How a small protein can hold a mixed greasy and charged face of RNA polymerase alpha

How does a small protein grip a surface that is greasy in one place and charged in the next? That is the problem posed by the alpha subunit of RNA polymerase from Sphingobacterium, a part of the enzyme that copies DNA into RNA. The site offers isoleucines and leucines, which want to be covered by other greasy groups, but among them sit arginines, asparagines and exposed backbone, which want charge or hydrogen bonds. The binder is a minibinder of 87 residues. Everything said here about structure and binding comes from computer prediction, not from measurement.

The target sequence: MNPSEIISKLKELQARGEHMVSISELLDFIQRRNEELLYGVDLFNERFSLDPQLVTLLNDHGINTVGDLCSKSITDLLRIKSFGKRRGYQIYDFLRQFNLKLAP
The starting binder: HKYTISIEKLLKKLKGKSPVEQFKIAVSSLFKALKEDIKSGQIKKNKVLLDKAEKTANKIVNGEYKSLEEMQSLIAEFVKTYKKILQ

Backbone model:
Amino acid sequence: MNPSEIISKLKELQARGEHMVSISELLDFIQRRNEELLYGVDLFNERFSLDPQLVTLLNDHGINTVGDLCSKSITDLLRIKSFGKRRGYQIYDFLRQFNLKLAP
Amino acid sequence: HKYTISIEKLLKKLKGKSPVEQFKIAVSSLFKALKEDIKSGQIKKNKVLLDKAEKTANKIVNGEYKSLEEMQSLIAEFVKTYKKILQ
């Protein structure tokens, strides 16, 4: 089961006896589902504006998708050789574009 | 008051739809509810934010984007704008 699906969440509420979903709750679900929509997308996607050398570096360390990237903290990334503050800013700027963030 | 959406009605609209169409239906339903709540006075009208939410919702619903990434950005902007209106 995909716990992030809009249908799955609504069915879960219905199974609990709920008849209505709050606007705030629905907005939060849509936000979360929207963020997860990109998790499987390769960082080498031609529509991303990421520096190819940065993507290659990430790929060399097993970070291949947006979801892989979001699973890392800034501390995790800074342990990578050649990954300094400038590349950290590039990653923050990229993720903010999609309302995503690194792990705490 | 209209702070909620019927689960049964929404499920009927979403049934059998692709993930992309589910987002469009959800956005359409949310924006309709927003307009109704503003008309009834339950939400304070903010013309700038409402115009932004409307433009963003229309682009999503009408498929006025060129990639999944652009659609995701529009959805994020719609949610953000809606939340600002609710504040």
């Amino acid at each position: 089961m995909n716990p992030s699906e809009i249908i799955s969440k609504l069915k879960e509420l219905q199974a609990r006896g709920e008849h209505m979903v709050s606007i705030s709750e629905l907005l939060d679900f849509i936000q979360r589902r929207n963020e997860e929509l990109l998790y499987g997308v390769d960082l080498f996607n031609e529509r991303f504006s990421l520096d190819p050398q940065l993507v290659t570096l990430l790929n060399d360390h097993g970070i291949n998708t947006v979801g892989d990237l979001c699973s890392k903290s800034i501390t995790d990334l800074l342990r990578i050789k050649s990954f300094g503050k400038r590349r950290g800013y590039q990653i923050y700027d990229f993720l903010r574009q999609f309302n995503l963030k690194l792990a705490p | 008051h209209k702070y909620t959406i019927s689960i049964e009605k929404l499920l009927k609209k979403l049934k059998g739809k692709s993930p992309v169409e589910q987002f469009k239906i959800a956005v359409s339903s949310l924006f309709k509810a927003l307009k109704e709540d503003i008309k009834s006075g339950q939400i304070k009208k903010n013309k700038v934010l409402l115009d932004k939410a409307e433009k963003t919702a229309n682009k999503i619903v009408n498929g006025e984007y060129k990639s999944l990434e652009e659609m995701q950005s529009l959805i994020a902007e719609f949610v953000k704008t809606y939340k600002k209106i609710l504040q």

In the starting model, the binder's first strand and helix 1 lie along target residues 18 to 23, while helices 2 and 4 cover the target's helices around I30, N34 and L37. Each mutant below is compared with the best design so far, which at first is the starting binder.

Q: Take binder helix 1 and helix 2 together, with the swaps E8→N + F23→M. What happens?

A: The mutant ranks about the same, so the starting binder stays in place. F23 packs on target I30, R33, N34 and L37; M23 keeps only I30 and R33. N8 gains a hydrogen bond to target Q14, where E8 had little contact. Methionine is also greasy, which may be why the smaller contact costs so little, though the two swaps are not separated.

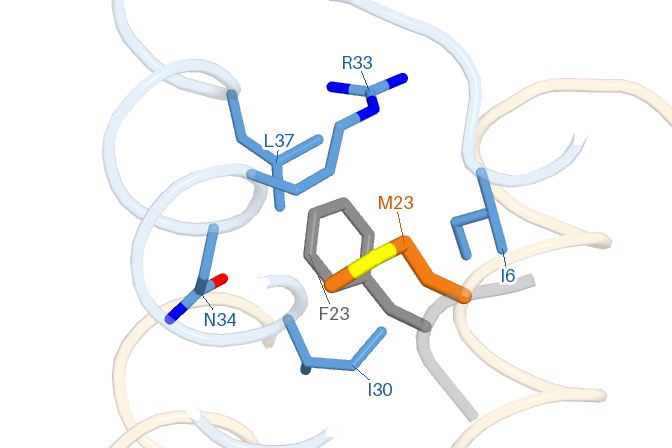
Close-up of F23→M, with the old side chain in gray, the new one in orange and target residues I30, R33, N34 and L37 in blue. In every panel, a dashed line is a polar contact in that particular model; only those that persist from model to model count as bonds in the text.

Q: Binder residue 72 sits in helix 4. What does Q72→E do?

A: It is predicted to impair binding, and the swap is dropped. Q72 packs on target N34, L38 and F98, and its side chain bonds to the backbone of F98. E72 loses both links to F98 and packs on N34, L37 and L38. Nearby, S67 loses R47 and E69 loses its bond to N45. The likely reason is that a negative charge sits poorly against leucines.

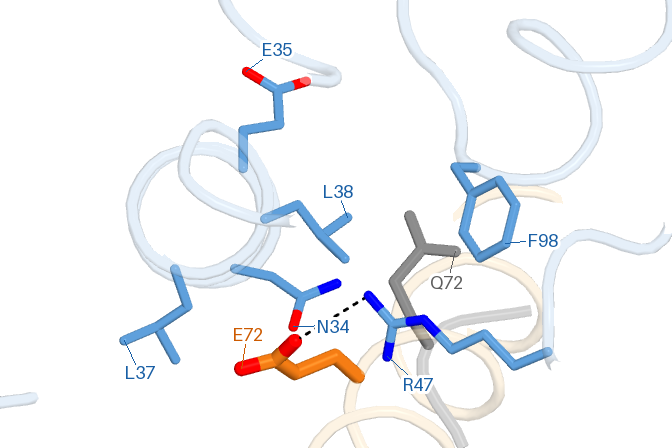
Close-up of Q72→E with target residues N34, L37, L38 and F98.

Q: Now L11→S + E69→D, one swap in helix 1 and one in helix 4. How does this mutant fare?

A: There is no real change in rank, and the best design so far is kept. L11 packs on target I7, L10 and K11, and S11 gives up nearly all of that. D69 loses the bond to N45 and the packing on F48, and touches F98 instead. Binder Q22 gains side-chain bonds to the backbone of target I6 and I7, which may offset the losses.

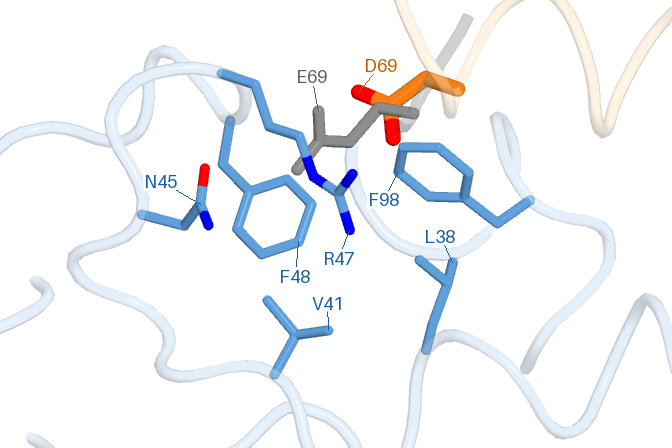
Close-up of E69→D with target residues N45, R47, F48 and F98.

Q: What of S6→N + E69→S, in strand 1 and helix 4?

A: This one also comes out level, and neither swap is carried forward. N6 packs on target M20, which S6 only grazes. S69 has no lasting contact, so E69's bond to N45 and its packing on F48 are gone. The gain at 6 may balance the loss at 69, but the pair cannot tell us.

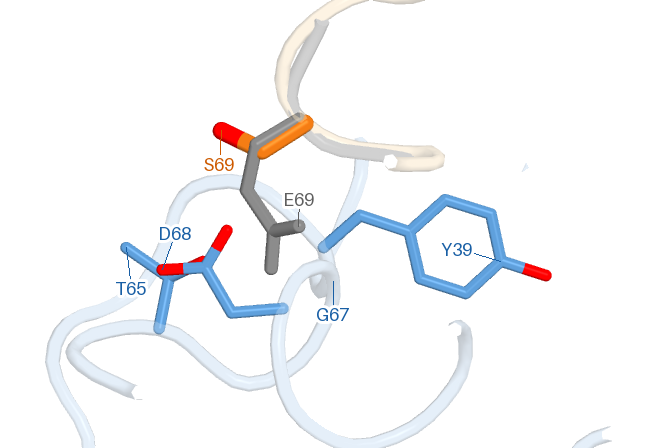
Close-up of E69→S, the old binder laid onto the new pose, with target residues Y39, T65, G67 and D68.

Q: Consider K2→M + Q22→F, in the leading loop and helix 2. Where does it land?

A: The modelled interaction is neither clearly stronger nor weaker, and the best design so far stands. Residue 2 has no steady contact before or after. Q22 packs on target I7, while F22 packs on P3 and I6. Y3 now packs on I23, but V79 and K83 both lose contact with Q31. The contacts shift without an evident net gain.

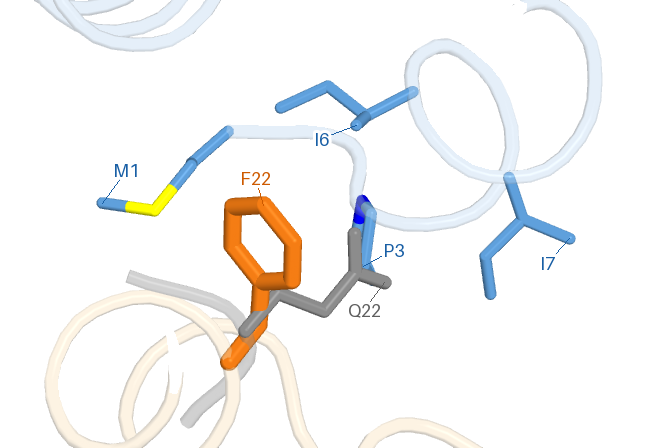
Close-up of Q22→F with target residues P3, I6 and I7.

Q: Two greasy positions in helix 1 change in I7→H + L14→I. What follows?

A: The mutant ranks far worse and is set aside. I7 packs on target L10, L13, E18, H19, M20 and V21, and its backbone pairs with that of H19; H7 keeps none of this. I14 also loses the contact that L14 makes with target I7. A polar ring is probably a poor replacement for a greasy side chain in such company, though L14→I may share the blame.

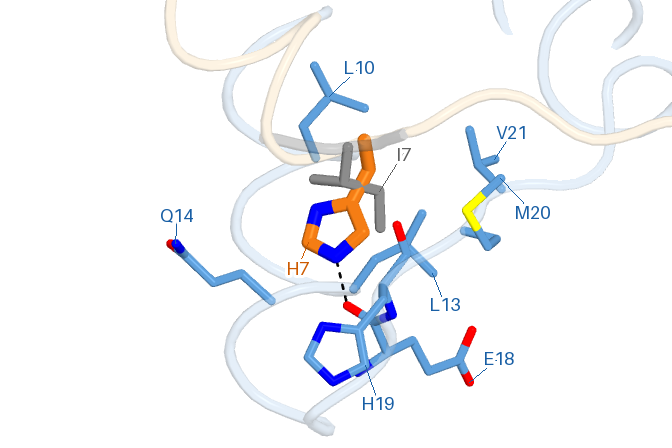
Close-up of I7→H with target residues L10, L13, E18, H19, M20 and V21.

Q: Here is Q22→F again, this time alone. What does it do?

A: Its rank barely moves, and Q22 is retained. The glutamine packs on target I7 and the phenylalanine on I6, one greasy neighbour exchanged for another. That even trade is a plausible reason for the level result.

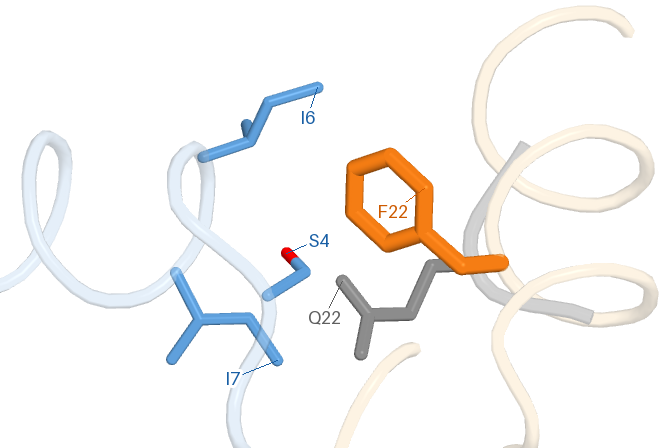
Close-up of Q22→F with target residues S4, I6 and I7.

Q: Back to helix 4, with Q72→H. What is the result?

A: It is predicted to improve binding by a large margin, and H72 becomes part of the best design so far. The backbone bond to N34 remains, and the new side chain adds its own bond to N34. It packs on N34, L37 and L38, giving up Q72's links to F98. A ring that can both cover leucines and form a hydrogen bond plausibly suits this mixed spot.

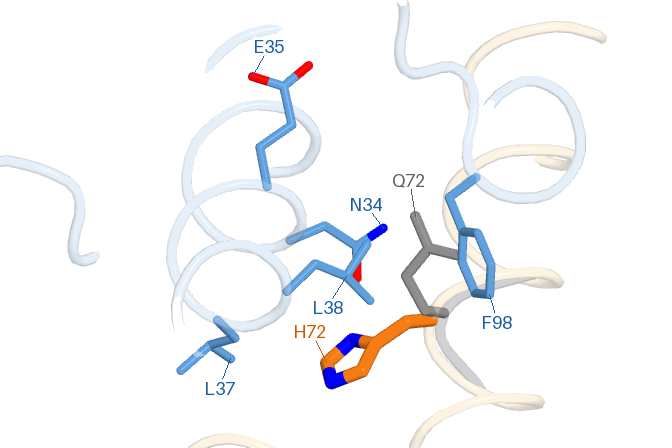
Close-up of Q72→H with target residues N34, L37, L38 and F98.

Q: With H72 in place, what does A76→G do, one turn further along helix 4?

A: The modelled interaction gets weaker, so A76 stays. A76 packs on target F98, and G76 does not. H72 shifts too: it loses its side-chain bond to N34 and its packing on L37, and bonds to the backbone of F98 instead. Glycine has no side chain to offer F98, which probably contributes.

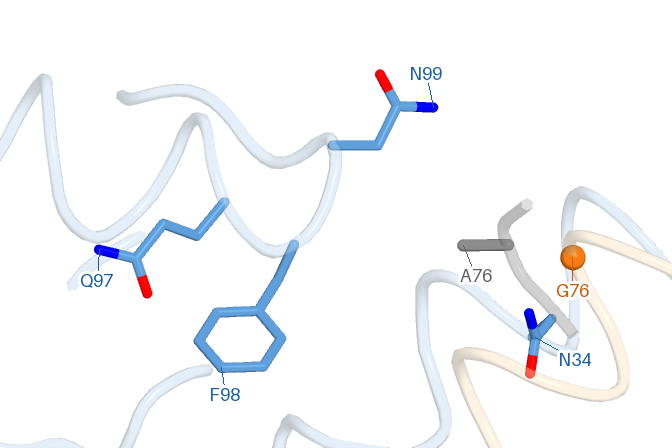
Close-up of A76→G with target residues N34, Q97, F98 and N99.

Q: Next, Y3→H + F23→W, in the leading loop and helix 2. Does the rank move?

A: It moves down, and both swaps are left out. H3 keeps Y3's contacts with I23. W23 keeps all of F23's contacts and adds S4 and a side-chain bond to the backbone of N2. Yet A26 loses I30, and E69 loses N45 and R47. Tryptophan's bulk may disturb its surroundings, but the swaps were not tested apart.

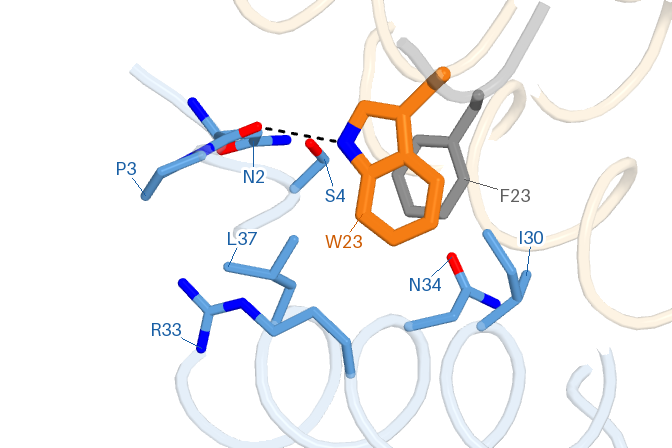
Close-up of F23→W with target residues N2, S4, I30, R33, N34 and L37.

Q: And F23→Y by itself?

A: This mutant ranks far worse, and F23 is kept. Y23 holds on to L37 and gains I6, but loses I30, R33 and N34. A26 loses I30 as well, and A76 loses F98. Tyrosine is phenylalanine plus a polar hydroxyl, which is likely unwelcome among these greasy neighbours.

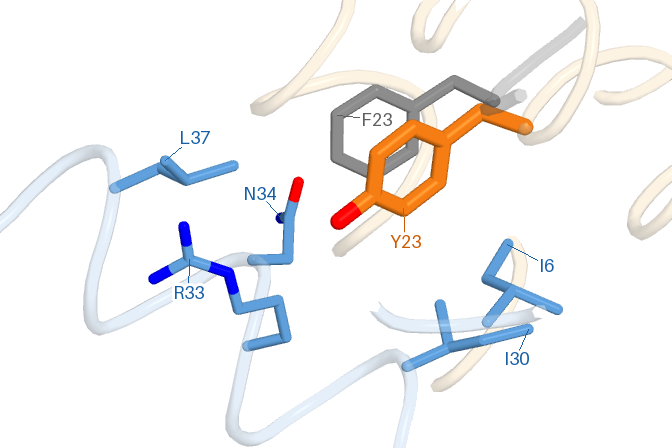
Close-up of F23→Y with target residues I6, I30, R33, N34 and L37.

Q: Two helix 4 residues change in S73→D + K80→R. What is the outcome?

A: The prediction is a large loss, and neither swap is adopted. The S73 side chain bonds to the backbone of target Q97 and packs on F98; D73 loses the bond and hardly meets F98. H72 also loses its side-chain bond to N34. K80 has only slight contact to begin with, and R80 has none that lasts. A charge beside F98 may be the trouble, but the pair leaves that open.

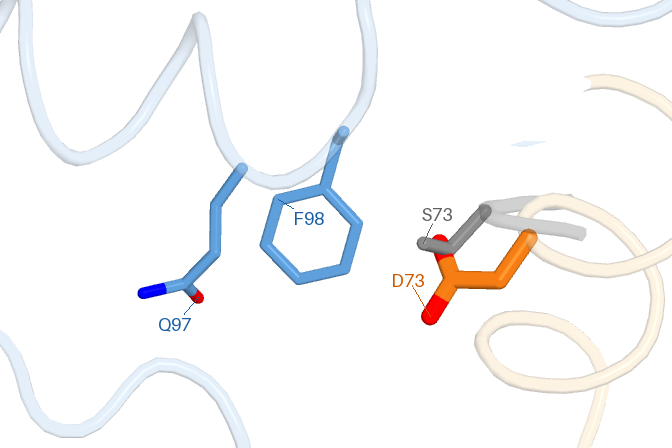
Close-up of S73→D with target residues Q97 and F98.

Q: What if side chains grow, as in A33→V + A76→I, in helices 2 and 4?

A: The mutant ranks worse, and both alanines remain. On paper it gains contact: V33 packs on I23, and I76 packs on N99 as well as F98. Against that, S73 loses its bond to the backbone of Q97 and E69 loses R47. The added bulk may push neighbours out of place, and either swap could be responsible.

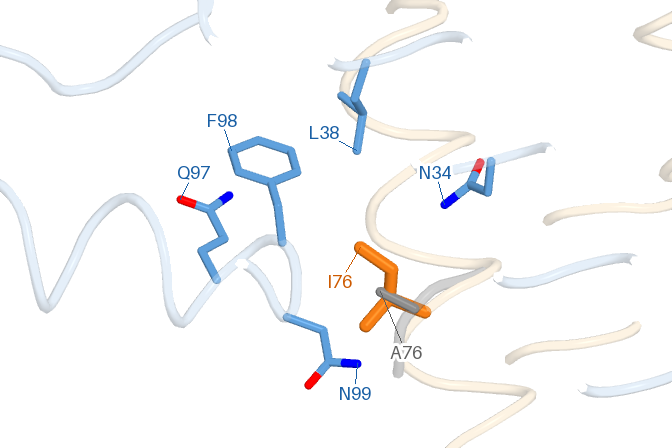
Close-up of A76→I with target residues N34, L38, Q97, F98 and N99.

Q: E69→D now stands alone, on the design that carries H72. How does it do?

A: It is predicted to impair binding, so E69 is retained. D69 still bonds to target N45 but no longer packs on R47 or F48, and S73 loses its bond to the backbone of Q97. Aspartate is shorter than glutamate, which may limit its reach.

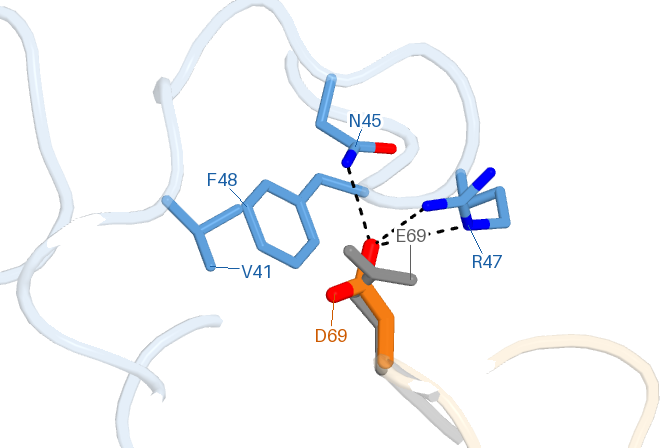
Close-up of E69→D with target residues N45, R47 and F48.

Q: H72→Q + A76→G puts the original glutamine back and adds the glycine. Where does that leave the design?

A: Far lower in rank, and the best design so far is unchanged. Q72 recovers its links to F98 but loses the side-chain bond to N34 and the packing on L37. G76 loses F98, and S73 loses both Q97 and F98. Glycine alone also ranks worse, though by less, so losing the histidine probably adds to the damage.

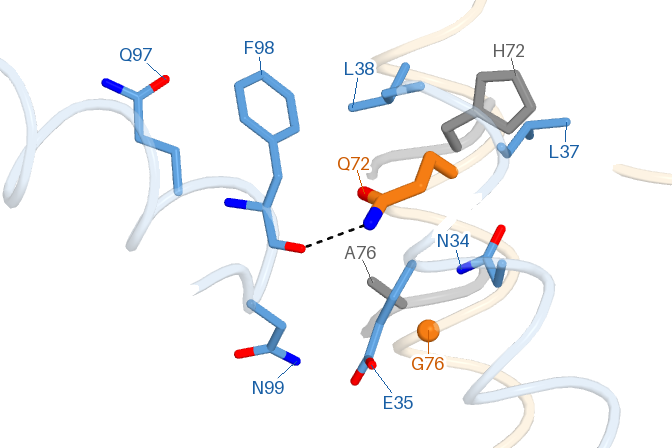
Close-up of H72→Q + A76→G with target residues N34, L37, L38, Q97 and F98.

Q: Last, P19→D + E77→Q, in helices 2 and 4. What changes?

A: The mutant ranks better, and both swaps enter the best design so far. P19 only brushes target R33, whereas D19 forms a salt bridge with it and packs on L37. Residue 77 has no steady contact either way. Opposite charges attract, so D19 is the likelier source of the gain, but the swaps were not separated.

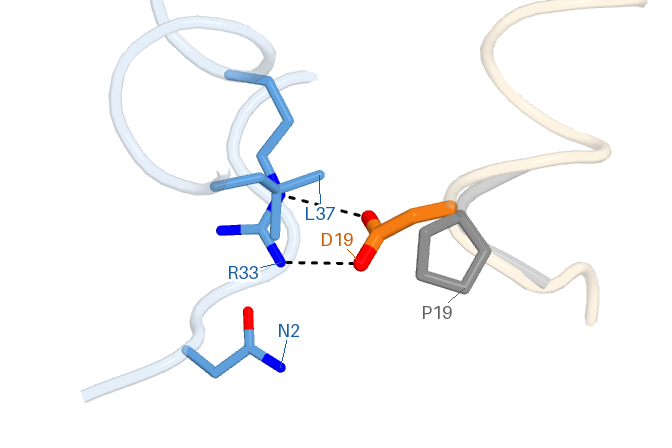
Close-up of P19→D with target residues N2, R33 and L37.

The overall best is therefore the starting binder with Q72→H, P19→D and E77→Q, and it ranks far better than the start.

The final binder: HKYTISIEKLLKKLKGKSDVEQFKIAVSSLFKALKEDIKSGQIKKNKVLLDKAEKTANKIVNGEYKSLEEMHSLIAQFVKTYKKILQ

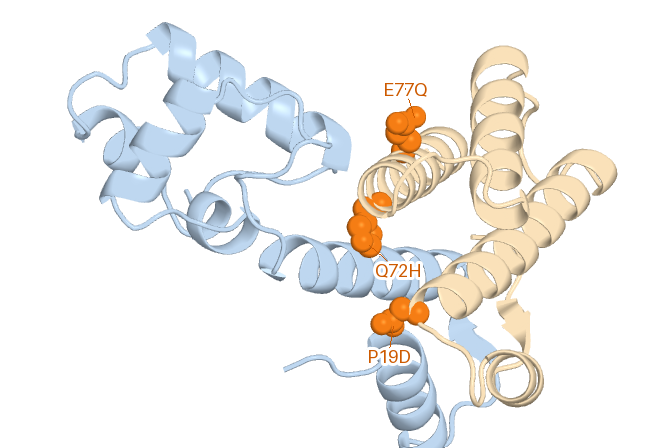
The whole final complex, target in pale blue and binder in pale orange, with the side chains that differ from the start as orange spheres.

What, then, does this target want from a binder? The predictions favor a greasy side chain at binder position 7, facing L10, L13, M20 and V21, although the histidine tested there came with a second swap. At position 23 they favor phenylalanine over tyrosine; methionine looks tolerable and tryptophan remains unsettled, since each came with a partner. Position 72 gives the clearest lesson: histidine ranks above glutamine, and glutamine above glutamate, beside N34, L37 and L38. Its neighbours seem to want small side chains, serine at 73 to bond with the backbone of Q97 and alanine at 76 to pack on F98. Glycine at 76 is too little; isoleucine there and aspartate at 73 look poor, but only in pairs.

Near R33, an acid at position 19 looks useful, with the doubt that E77→Q came along. Glutamate at 69 is favored over aspartate once H72 is present, though earlier paired swaps at 69 made no difference. Position 22 accepts glutamine or phenylalanine equally. What to avoid, then, is a negative charge against the leucines at 72, a hydroxyl on the ring at 23, and the assumption that more contacts always mean a better rank.